# Side-chain changes in a minibinder against a BrnT family toxin

The target was a BrnT family toxin.

Target sequence: MIIRRIIWLDNVVEKIHKKHGITTTEVEELFQNGPKIRRGPKGNFIRESLYYALGRTNSNRLLFTVFIHKRNSDALIITARQMDSKEKSIYLKL

Starting binder sequence: MPVLVRASVDYPALNLLQSAYYLIQAVLSSPFSSEELEEDVFDWLREIDDAERRRLFTSPEERRLLREVRRKEREFLRRVRRRRRR

This is the structural model for those sequences.
């Protein structure tokens, strides 16, 4: 998968920081550090795909990120947070 | 390497609506579905409220898609409420 740009909406940046304690820098690190990416369900009428990115920050925080991969290869971030135990289990099996 | 772009109010309104529609559909079918993910999705959908408040949905196509997004959002809410009553 090729990701050309990470697209941040202002409210998403604010929410992930306030609610989850995650910065845009940490999400950028996750994508730079070779994340494990899982495809979500396909939409019938939209050529965009939902993906889950599981990976590590430079400080070894384990992140779960949800993004839409746009047709131009932009990644529109929906949310980002630390992995819960179920997500860690999935990540470690990969 | 990914390039970071901050796309505040300048993100195309039609693309925002299309993404919202797909997001709701995908999360309802997601193997990662959880109460926390559902809340994050509802929070993200407030981007649609903000865009509507700023009157960014001006074309007939955008207004039609907004109505469809709102219908899917109500379906999503009903499903979440039904599951949480258990």
């Amino acid at each position: 998968m090729i990701i050309r740009r990470i697209i941040w909406l202002d409210n998403v940046v604010e929410k992930i920081h306030k609610k989850h304690g995650i910065t845009t820098t940490e999400v950028e690190e996750l994508f730079q550090n070779g994340p494990k990416i899982r495809r979500g369900p396909k939409g019938n009428f939209i050529r965009e795909s939902l993906y889950y990115a599981l990976g590590r920050t430079n400080s070894n925080r384990l992140l779960f990120t949800v993004f839409i991969h746009k047709r131009n290869s932009d990644a529109l971030i929906i949310t980002a947070r630390q992995m819960d135990s179920k997500e860690k289990s999935i990540y470690l099996k990969l | 390497m990914p390039v970071l772009v901050r796309a505040s109010v300048d993100y195309p309104a039609l693309n925002l609506l299309q993404s919202a529609y797909y997001l709701i559909q995908a999360v309802l079918s997601s193997p990662f579905s959880s109460e926390e993910l559902e809340e994050d999705v509802f929070d993200w959908l407030r981007e649609i409220d903000d865009a509507e408040r700023r009157r960014l949905f001006t074309s007939p196509e955008e207004r039609r898609l907004l109505r469809e997004v709102r219908r899917k959002e109500r379906e999503f809410l009903r499903r979440v409420r039904r599951r949480r009553r258990r």

All structures and effects on binding described here were computed, and none was measured experimentally.

## 1. Val3Leu, Val5Thr and Glu36Pro

In the starting design, which served as the reference, binder Val3 and Val5 formed backbone hydrogen bonds with target Ile6, and Val5 also with Trp8. Binder Glu36 hydrogen-bonded to target His20 and formed a salt bridge with Arg81. Together, the changes were predicted to be neutral. Leu3 and Thr5 lost the backbone pairing and Pro36 merely rested against target Arg81, suggesting that the original bonds were dispensable.

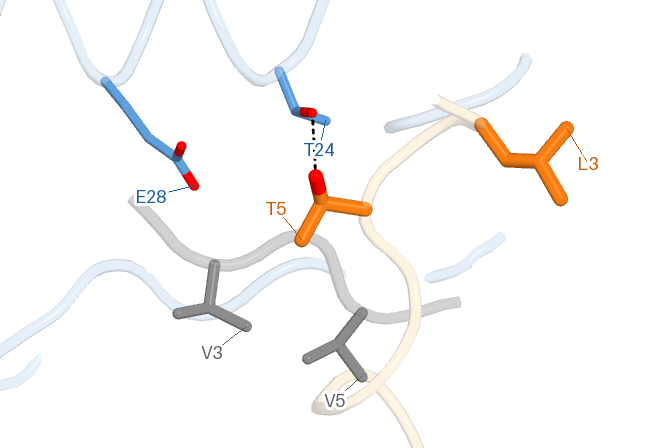
Val5Thr and Val3Leu near target Thr24 and Glu28, with the old binder overlaid on the new pose (old side chains gray, new ones orange, target residues blue). Here and below, any dashes link polar atoms that lie close in one sampled model; the text counts only contacts that most of the models share.

## 2. Pro2Ala, Phe32Trp and Asp50Thr

Binder Pro2 touched target Ile6, Phe32 lay against target Tyr52, Phe64 and Ile90, and Asp50 grazed target Asn11. The variant scored level with the reference. Trp32 additionally reached target Arg38 and Leu54, so this patch apparently had room for a larger ring without rewarding it.

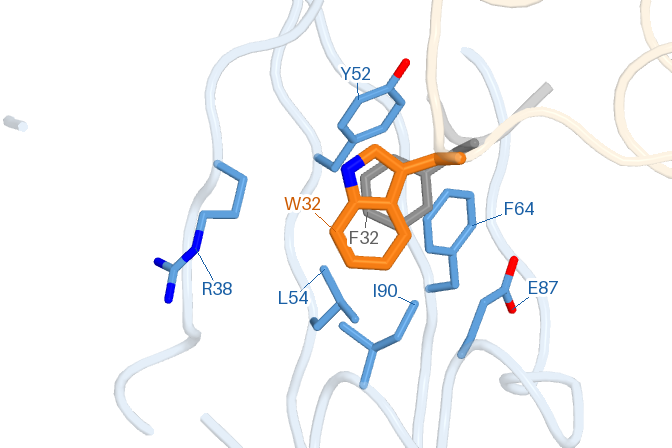
Phe32Trp among target Arg38, Tyr52, Leu54, Phe64 and Ile90.

## 3. Tyr11Glu, Gln25Ser and Glu47Lys

Binder Tyr11 contacted target Ile7, Gln25 brushed the target loop around Gly43, and Glu47 touched target Leu9 and hydrogen-bonded to Asn11. The changes were predicted to impair binding. Glu11 had no lasting contact, and Lys47 stayed beside target Asn11 without hydrogen bonds. Either loss could have contributed.

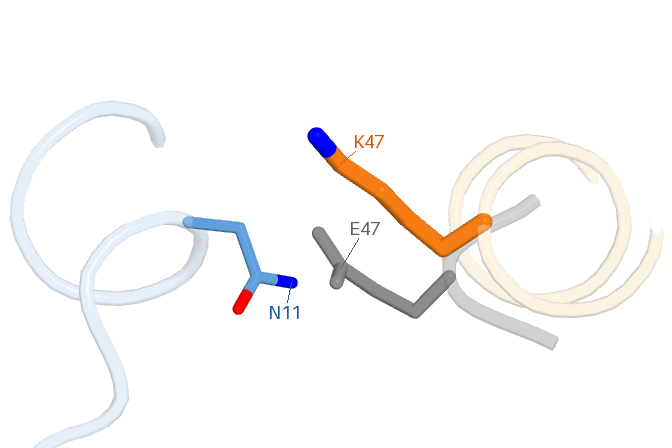
Glu47Lys beside target Asn11, with the old binder overlaid on the new pose.

## 4. Ser19Ile and Tyr22Arg

In the binder's first helix, Ser19 hydrogen-bonded to target Glu48 and Lys70, while Tyr22 lay among target Ile46, Leu50 and Ile68 and bonded to nearby backbone. The pair was predicted to be harmless. Ile19 met target Ile78, and Arg22 hydrogen-bonded to the backbone of target Pro41, Ile46 and Glu48. Arginine's long stem and polar tip plausibly reproduced both roles of tyrosine.

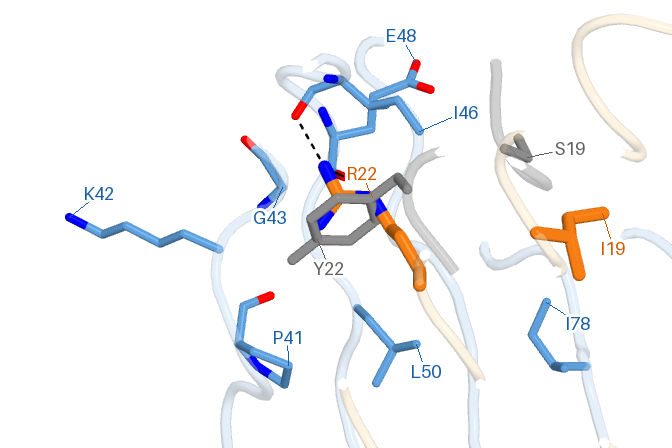
Tyr22Arg and Ser19Ile with target Pro41, Ile46, Glu48, Leu50 and Ile78.

## 5. Ala26Gln and Trp44His

Binder Ala26 sat against target Leu50, and Trp44, in the second helix, covered target Leu9, Val12 and Ile78. This trial scored below the reference. The binder could not be placed reliably, so contacts offered no explanation, although both changes brought more polar groups to hydrophobic surfaces.

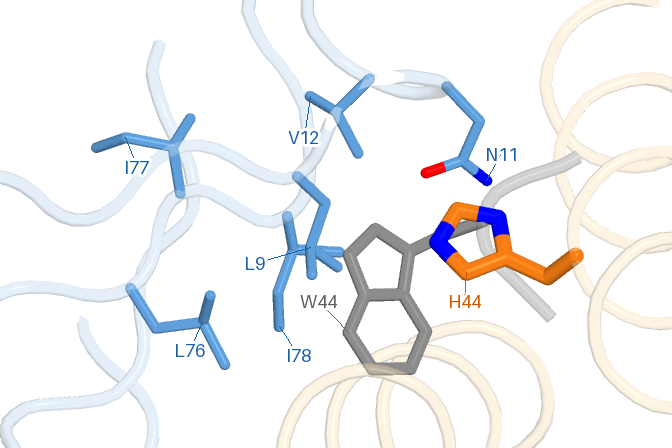
Trp44His with target Leu9, Val12 and Ile78.

## 6. Leu4Asp, Arg6Lys and Leu23Met

Binder Leu4 touched target Ile6 and Glu28, Arg6 formed a salt bridge with target Asp10, and Leu23 contacted target Ile78. Predicted binding was essentially unchanged. Met23 preserved its contact, whereas Asp4 and Lys6 disengaged, again suggesting that the binder's N-terminal loop contributed little.

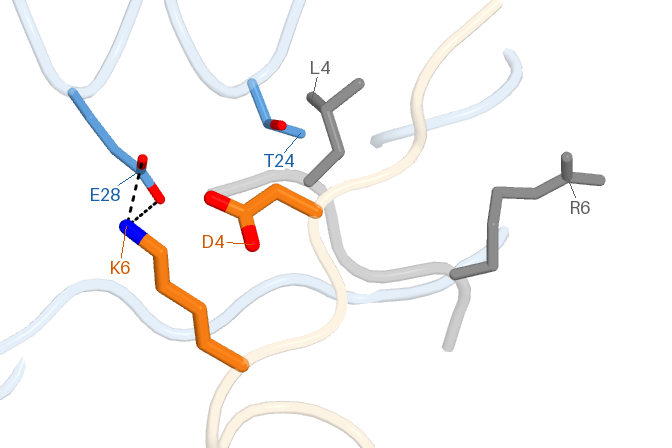
Arg6Lys and Leu4Asp near target Thr24 and Glu28, with the old binder overlaid on the new pose.

## 7. Val5Ser and Glu47Asp

Besides its backbone pairing, binder Val5 lay against target Arg5 and Ile7, while Glu47 engaged target Leu9 and Asn11. The changes were predicted to improve binding, and this design became the reference. Ser5 made no persistent contact, and Asp47 kept a hydrogen bond to target Asn11. The pose shifted, bringing binder Gln18 onto target Ile68 and binder Ser19 onto target Ile78. Releasing the loop may have let the first helix settle better, but neither change was tested alone.

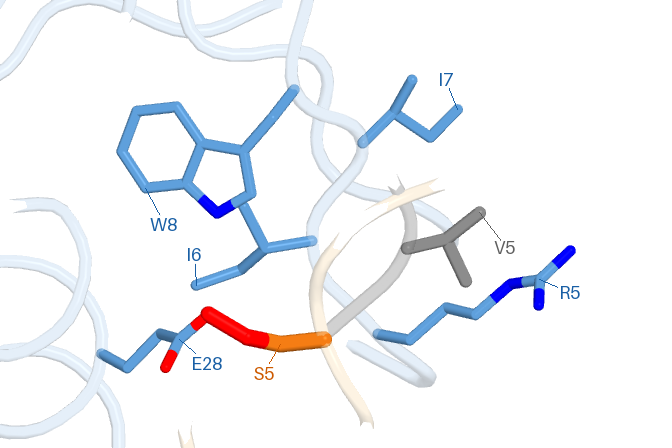
Val5Ser with target Arg5, Ile6, Ile7 and Trp8.

## 8. Ala26Ser and Glu39Gln

In the new reference, binder Ala26 contacted target Pro41 and Leu50, and Glu39 only skimmed target Lys19. A large predicted loss followed. Gln39 remained peripheral, while Ser26 lay against target Leu50 and Tyr52. A hydroxyl may have been costly to bury in this largely nonpolar site.

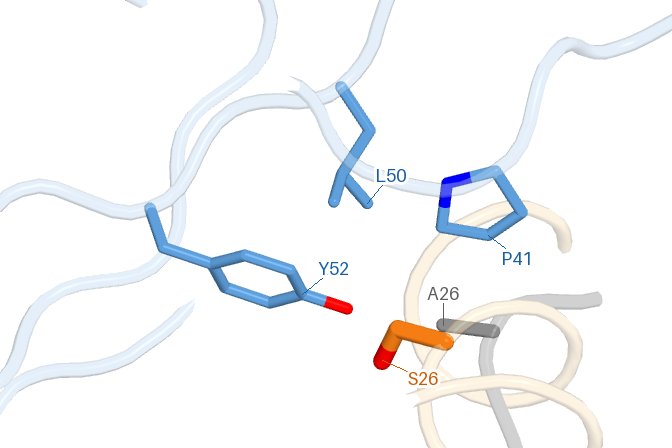
Ala26Ser with target Pro41, Leu50 and Tyr52.

## 9. Ser5Ile and Gln18Trp

Binder Ser5 had no stable partner, whereas Gln18 lay against target Phe45 and Ile68 and hydrogen-bonded to Glu48 and Lys70. The variant scored far below the reference. Ile5 grazed target Trp8, and Trp18 retained only target Phe45. An amide can donate a hydrogen bond to glutamate while accepting one from lysine, a dual role that the bulky indole presumably could not fill.

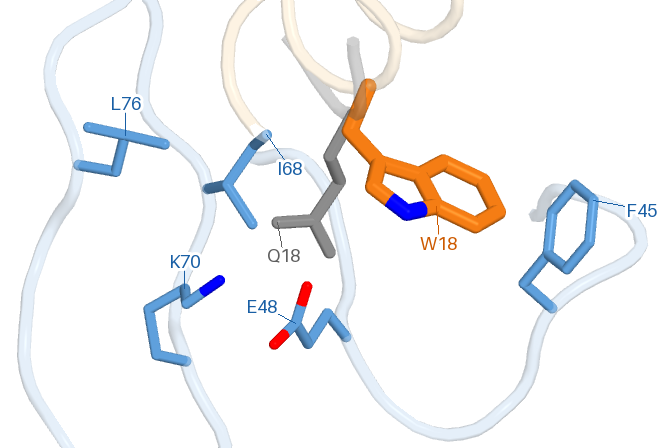
Gln18Trp with target Phe45, Glu48, Ile68 and Lys70.

## 10. Asn15Leu, Gln18Tyr and Glu39Asp

Binder Asn15 touched target Leu9 and Leu76 and, like binder Gln18, hydrogen-bonded to target Lys70. Glu39 lay at the binder's edge, near target Lys19. The combination was predicted to be strongly deleterious. Leu15 kept only target Leu9, Tyr18 met target Ile46, and Asp39 stayed marginal. Loss of the polar network around target Lys70 was a likely cause.

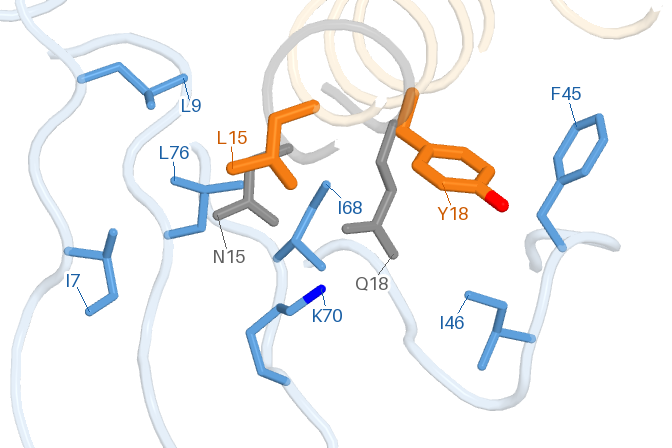
Gln18Tyr and Asn15Leu with target Leu9, Ile46, Lys70 and Leu76.

## 11. Asn15His and Ser19Ile

Binder Asn15 bonded to target Lys70, and Ser19 rested on target Ile78. Replacing them was predicted to impair binding severely. Ile19 kept its contact, but His15 disengaged, the pose moved, and binder Gln18 lost target Glu48, Ile68 and Lys70. The tolerance of Ser19Ile in trial 4 pointed toward His15, although that trial had used a different reference.

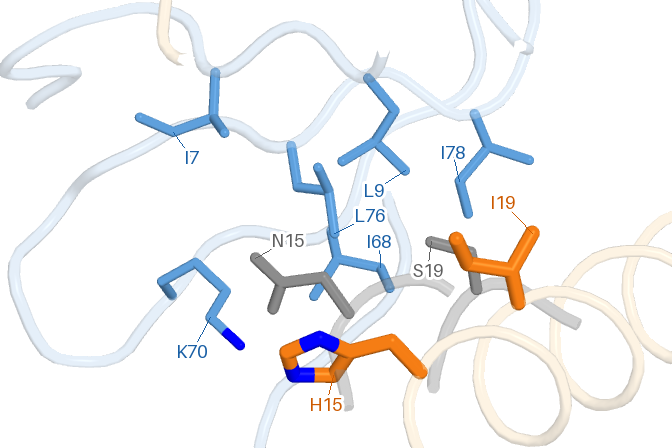
Ser19Ile and Asn15His with target Leu9, Ile68, Lys70 and Ile78.

## 12. Ala7Tyr, Gln18Glu and Asp43Asn

Binder Ala7 lacked a regular contact, Gln18 bridged target Glu48 and Lys70, and Asp43 formed a salt bridge with target Lys19. The predicted loss was large, and no dependable pose emerged. Placing a carboxylate near target Glu48 and neutralizing the partner of Lys19 were both possible causes, on chemical grounds alone.

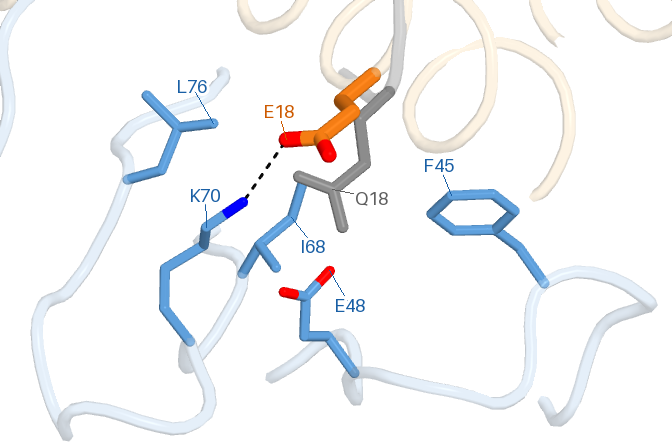
Gln18Glu with target Phe45, Glu48, Ile68 and Lys70.

## 13. Tyr22Arg and Leu77Glu

Binder Tyr22 contacted target Gly43, Phe45, Leu50 and Ile68, while Leu77, in the third helix, had no consistent target partner. The changes were predicted to be very harmful, leaving the pose too uncertain to interpret. Because Arg22 had been tolerated in trial 4, Glu77 may have disturbed the binder's own fold, though the reference also differed.

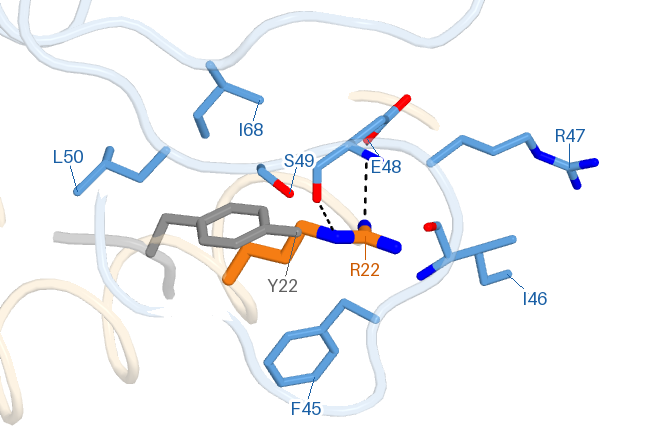
Tyr22Arg with target Phe45, Glu48, Leu50 and Ile68.

## 14. Arg6Tyr and Ser19Thr

Binder Arg6 no longer held the target, and Ser19 touched target Ile78. This design scored far below the reference. Thr19 kept that contact and Tyr6 brushed target Ile6, Trp8 and Leu9, but the pose shifted. Binder Asn15 lost target Leu76, and Gln18 lost target Glu48 and Ile68, suggesting that one or both changes had unseated the first helix.

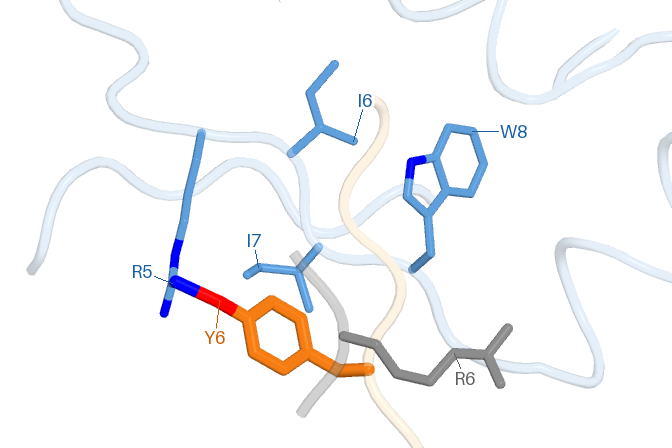
Arg6Tyr near target Ile6 and Trp8, with the old binder overlaid on the new pose.

## 15. Ser19Gly, Ala26Glu and Glu36Gln

Binder Ser19 contacted target Ile78, Ala26 faced target Pro41 and Leu50, and Glu36 lay against target Arg81, close to Asp84. The outcome was a large predicted loss, despite new hydrogen bonds from Glu26 to target Tyr52 and from Gln36 to target Arg81. A charge at the nonpolar site, or glycine's poor packing and helix propensity, may have outweighed them.

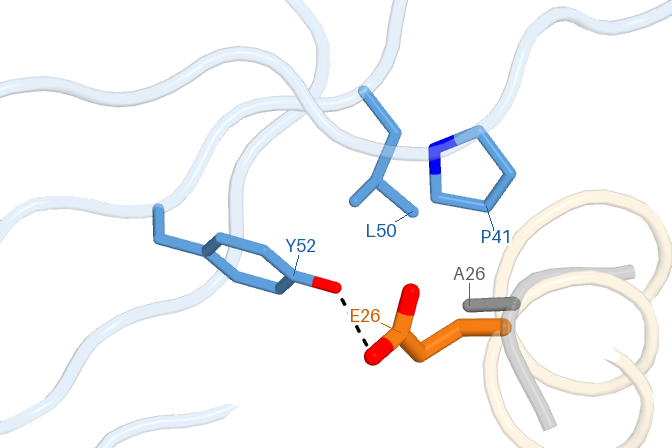
Ala26Glu with target Pro41, Leu50 and Tyr52.

## 16. Ala7Leu, Leu16Arg and Glu36Ser

Binder Ala7 was unengaged, Leu16 scarcely reached target Leu9 and Asn11, and Glu36 sat near the like charge of target Asp84. The variant scored far above the reference and replaced it. Arg16 formed a salt bridge with target Asp10 and a hydrogen bond with Asn11, Ser36 bonded to target Arg81, and Leu7 only grazed target Arg71. Binder Trp44 also gained a hydrogen bond to the backbone of target Ile78. Added attraction and relieved repulsion probably helped, but their shares could not be separated.

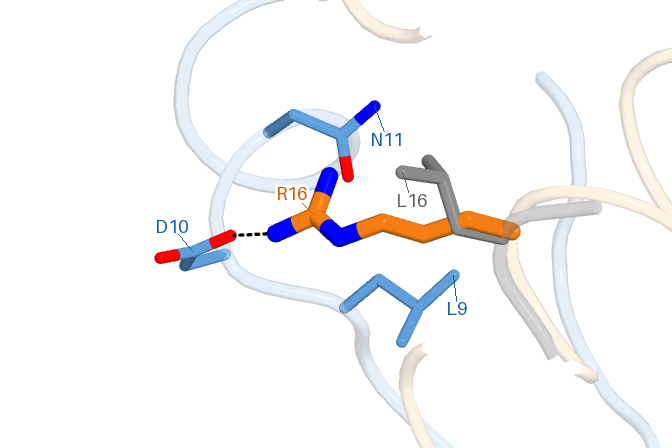
Leu16Arg with target Leu9, Asp10 and Asn11.

## 17. Ser19Asn and Ala26Glu

Binder Ser19 still rested on target Ile78, and Ala26 on target Pro41 and Leu50. The pair was predicted to be highly deleterious. With no trustworthy pose, the cause remained uncertain, but larger polar side chains may have kept the first helix from approaching closely.

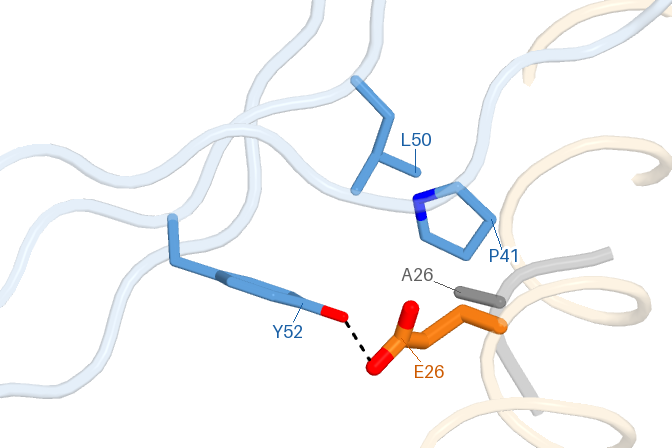
Ala26Glu beside target Pro41, Leu50 and Tyr52.

## 18. Leu7Pro, Asp10Tyr and Tyr22Arg

Binder Leu7 brushed target Arg71, binder Asp10 was unengaged, and binder Tyr22 nestled among target Phe45, Leu50, Ile68 and their neighbors. The changes were predicted to be neutral and were not retained. Pro7 touched target Arg5, and Tyr10 remained free. Arg22 kept target Leu50 and Ile68 and bonded to the Pro41 backbone, apparently substituting for tyrosine as in trial 4.

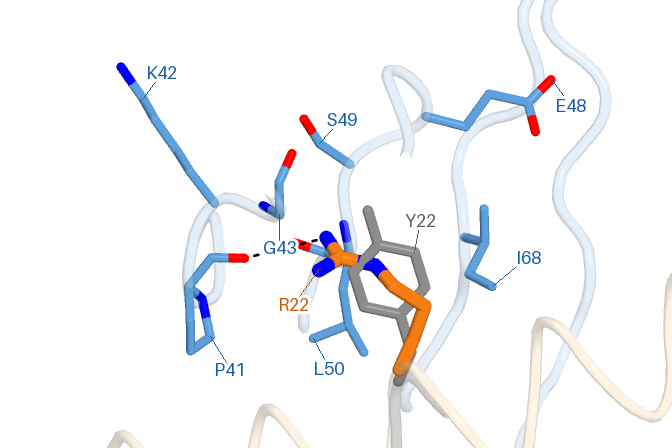
Tyr22Arg with target Pro41, Leu50 and Ile68.

## The final design and the target's preferences

The best design came from trial 16. It carried Val5Ser, Ala7Leu, Leu16Arg, Glu36Ser and Glu47Asp, scored far above the starting design, and had a confidently predicted interface.

Final binder sequence: MPVLSRLSVDYPALNRLQSAYYLIQAVLSSPFSSESLEEDVFDWLRDIDDAERRRLFTSPEERRLLREVRRKEREFLRRVRRRRRR

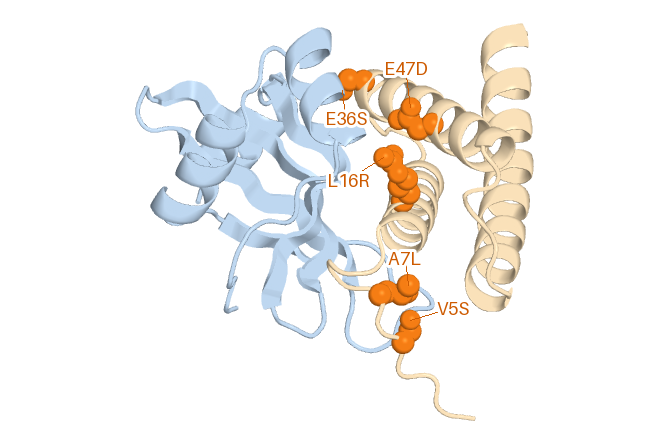
The final complex, with the target pale blue, the binder pale orange and side chains that differ from the start as orange spheres.

The predictions favored an interface carried by the binder's first two helices, with little need for N-terminal backbone pairing. Because changes were always combined, preferences at single positions remained inferences.

On the first helix, the favored residues were the amides Asn15 and Gln18 toward target Lys70 and Glu48, a cation at position 16 toward target Asp10, a small Ser19 against target Ile78, and a small, nonpolar Ala26 against target Pro41 and Leu50. Position 22 suited a side chain able both to pack and to bond to backbone, namely tyrosine or, in some backgrounds, arginine.

On the second helix, the predictions favored a neutral, polar Ser36 near target Arg81 and Asp84, Trp44 over target Val12 and Ile78, and aspartates at positions 43 and 47 facing target Lys19 and Asn11. Binder Asp40 bonded to target Thr79 but was never varied.

The designs predicted to fare worse included all those that replaced binder Asn15, Gln18 or Trp44, made position 26 larger and polar, reversed the charge at position 47, or placed a charge at position 77.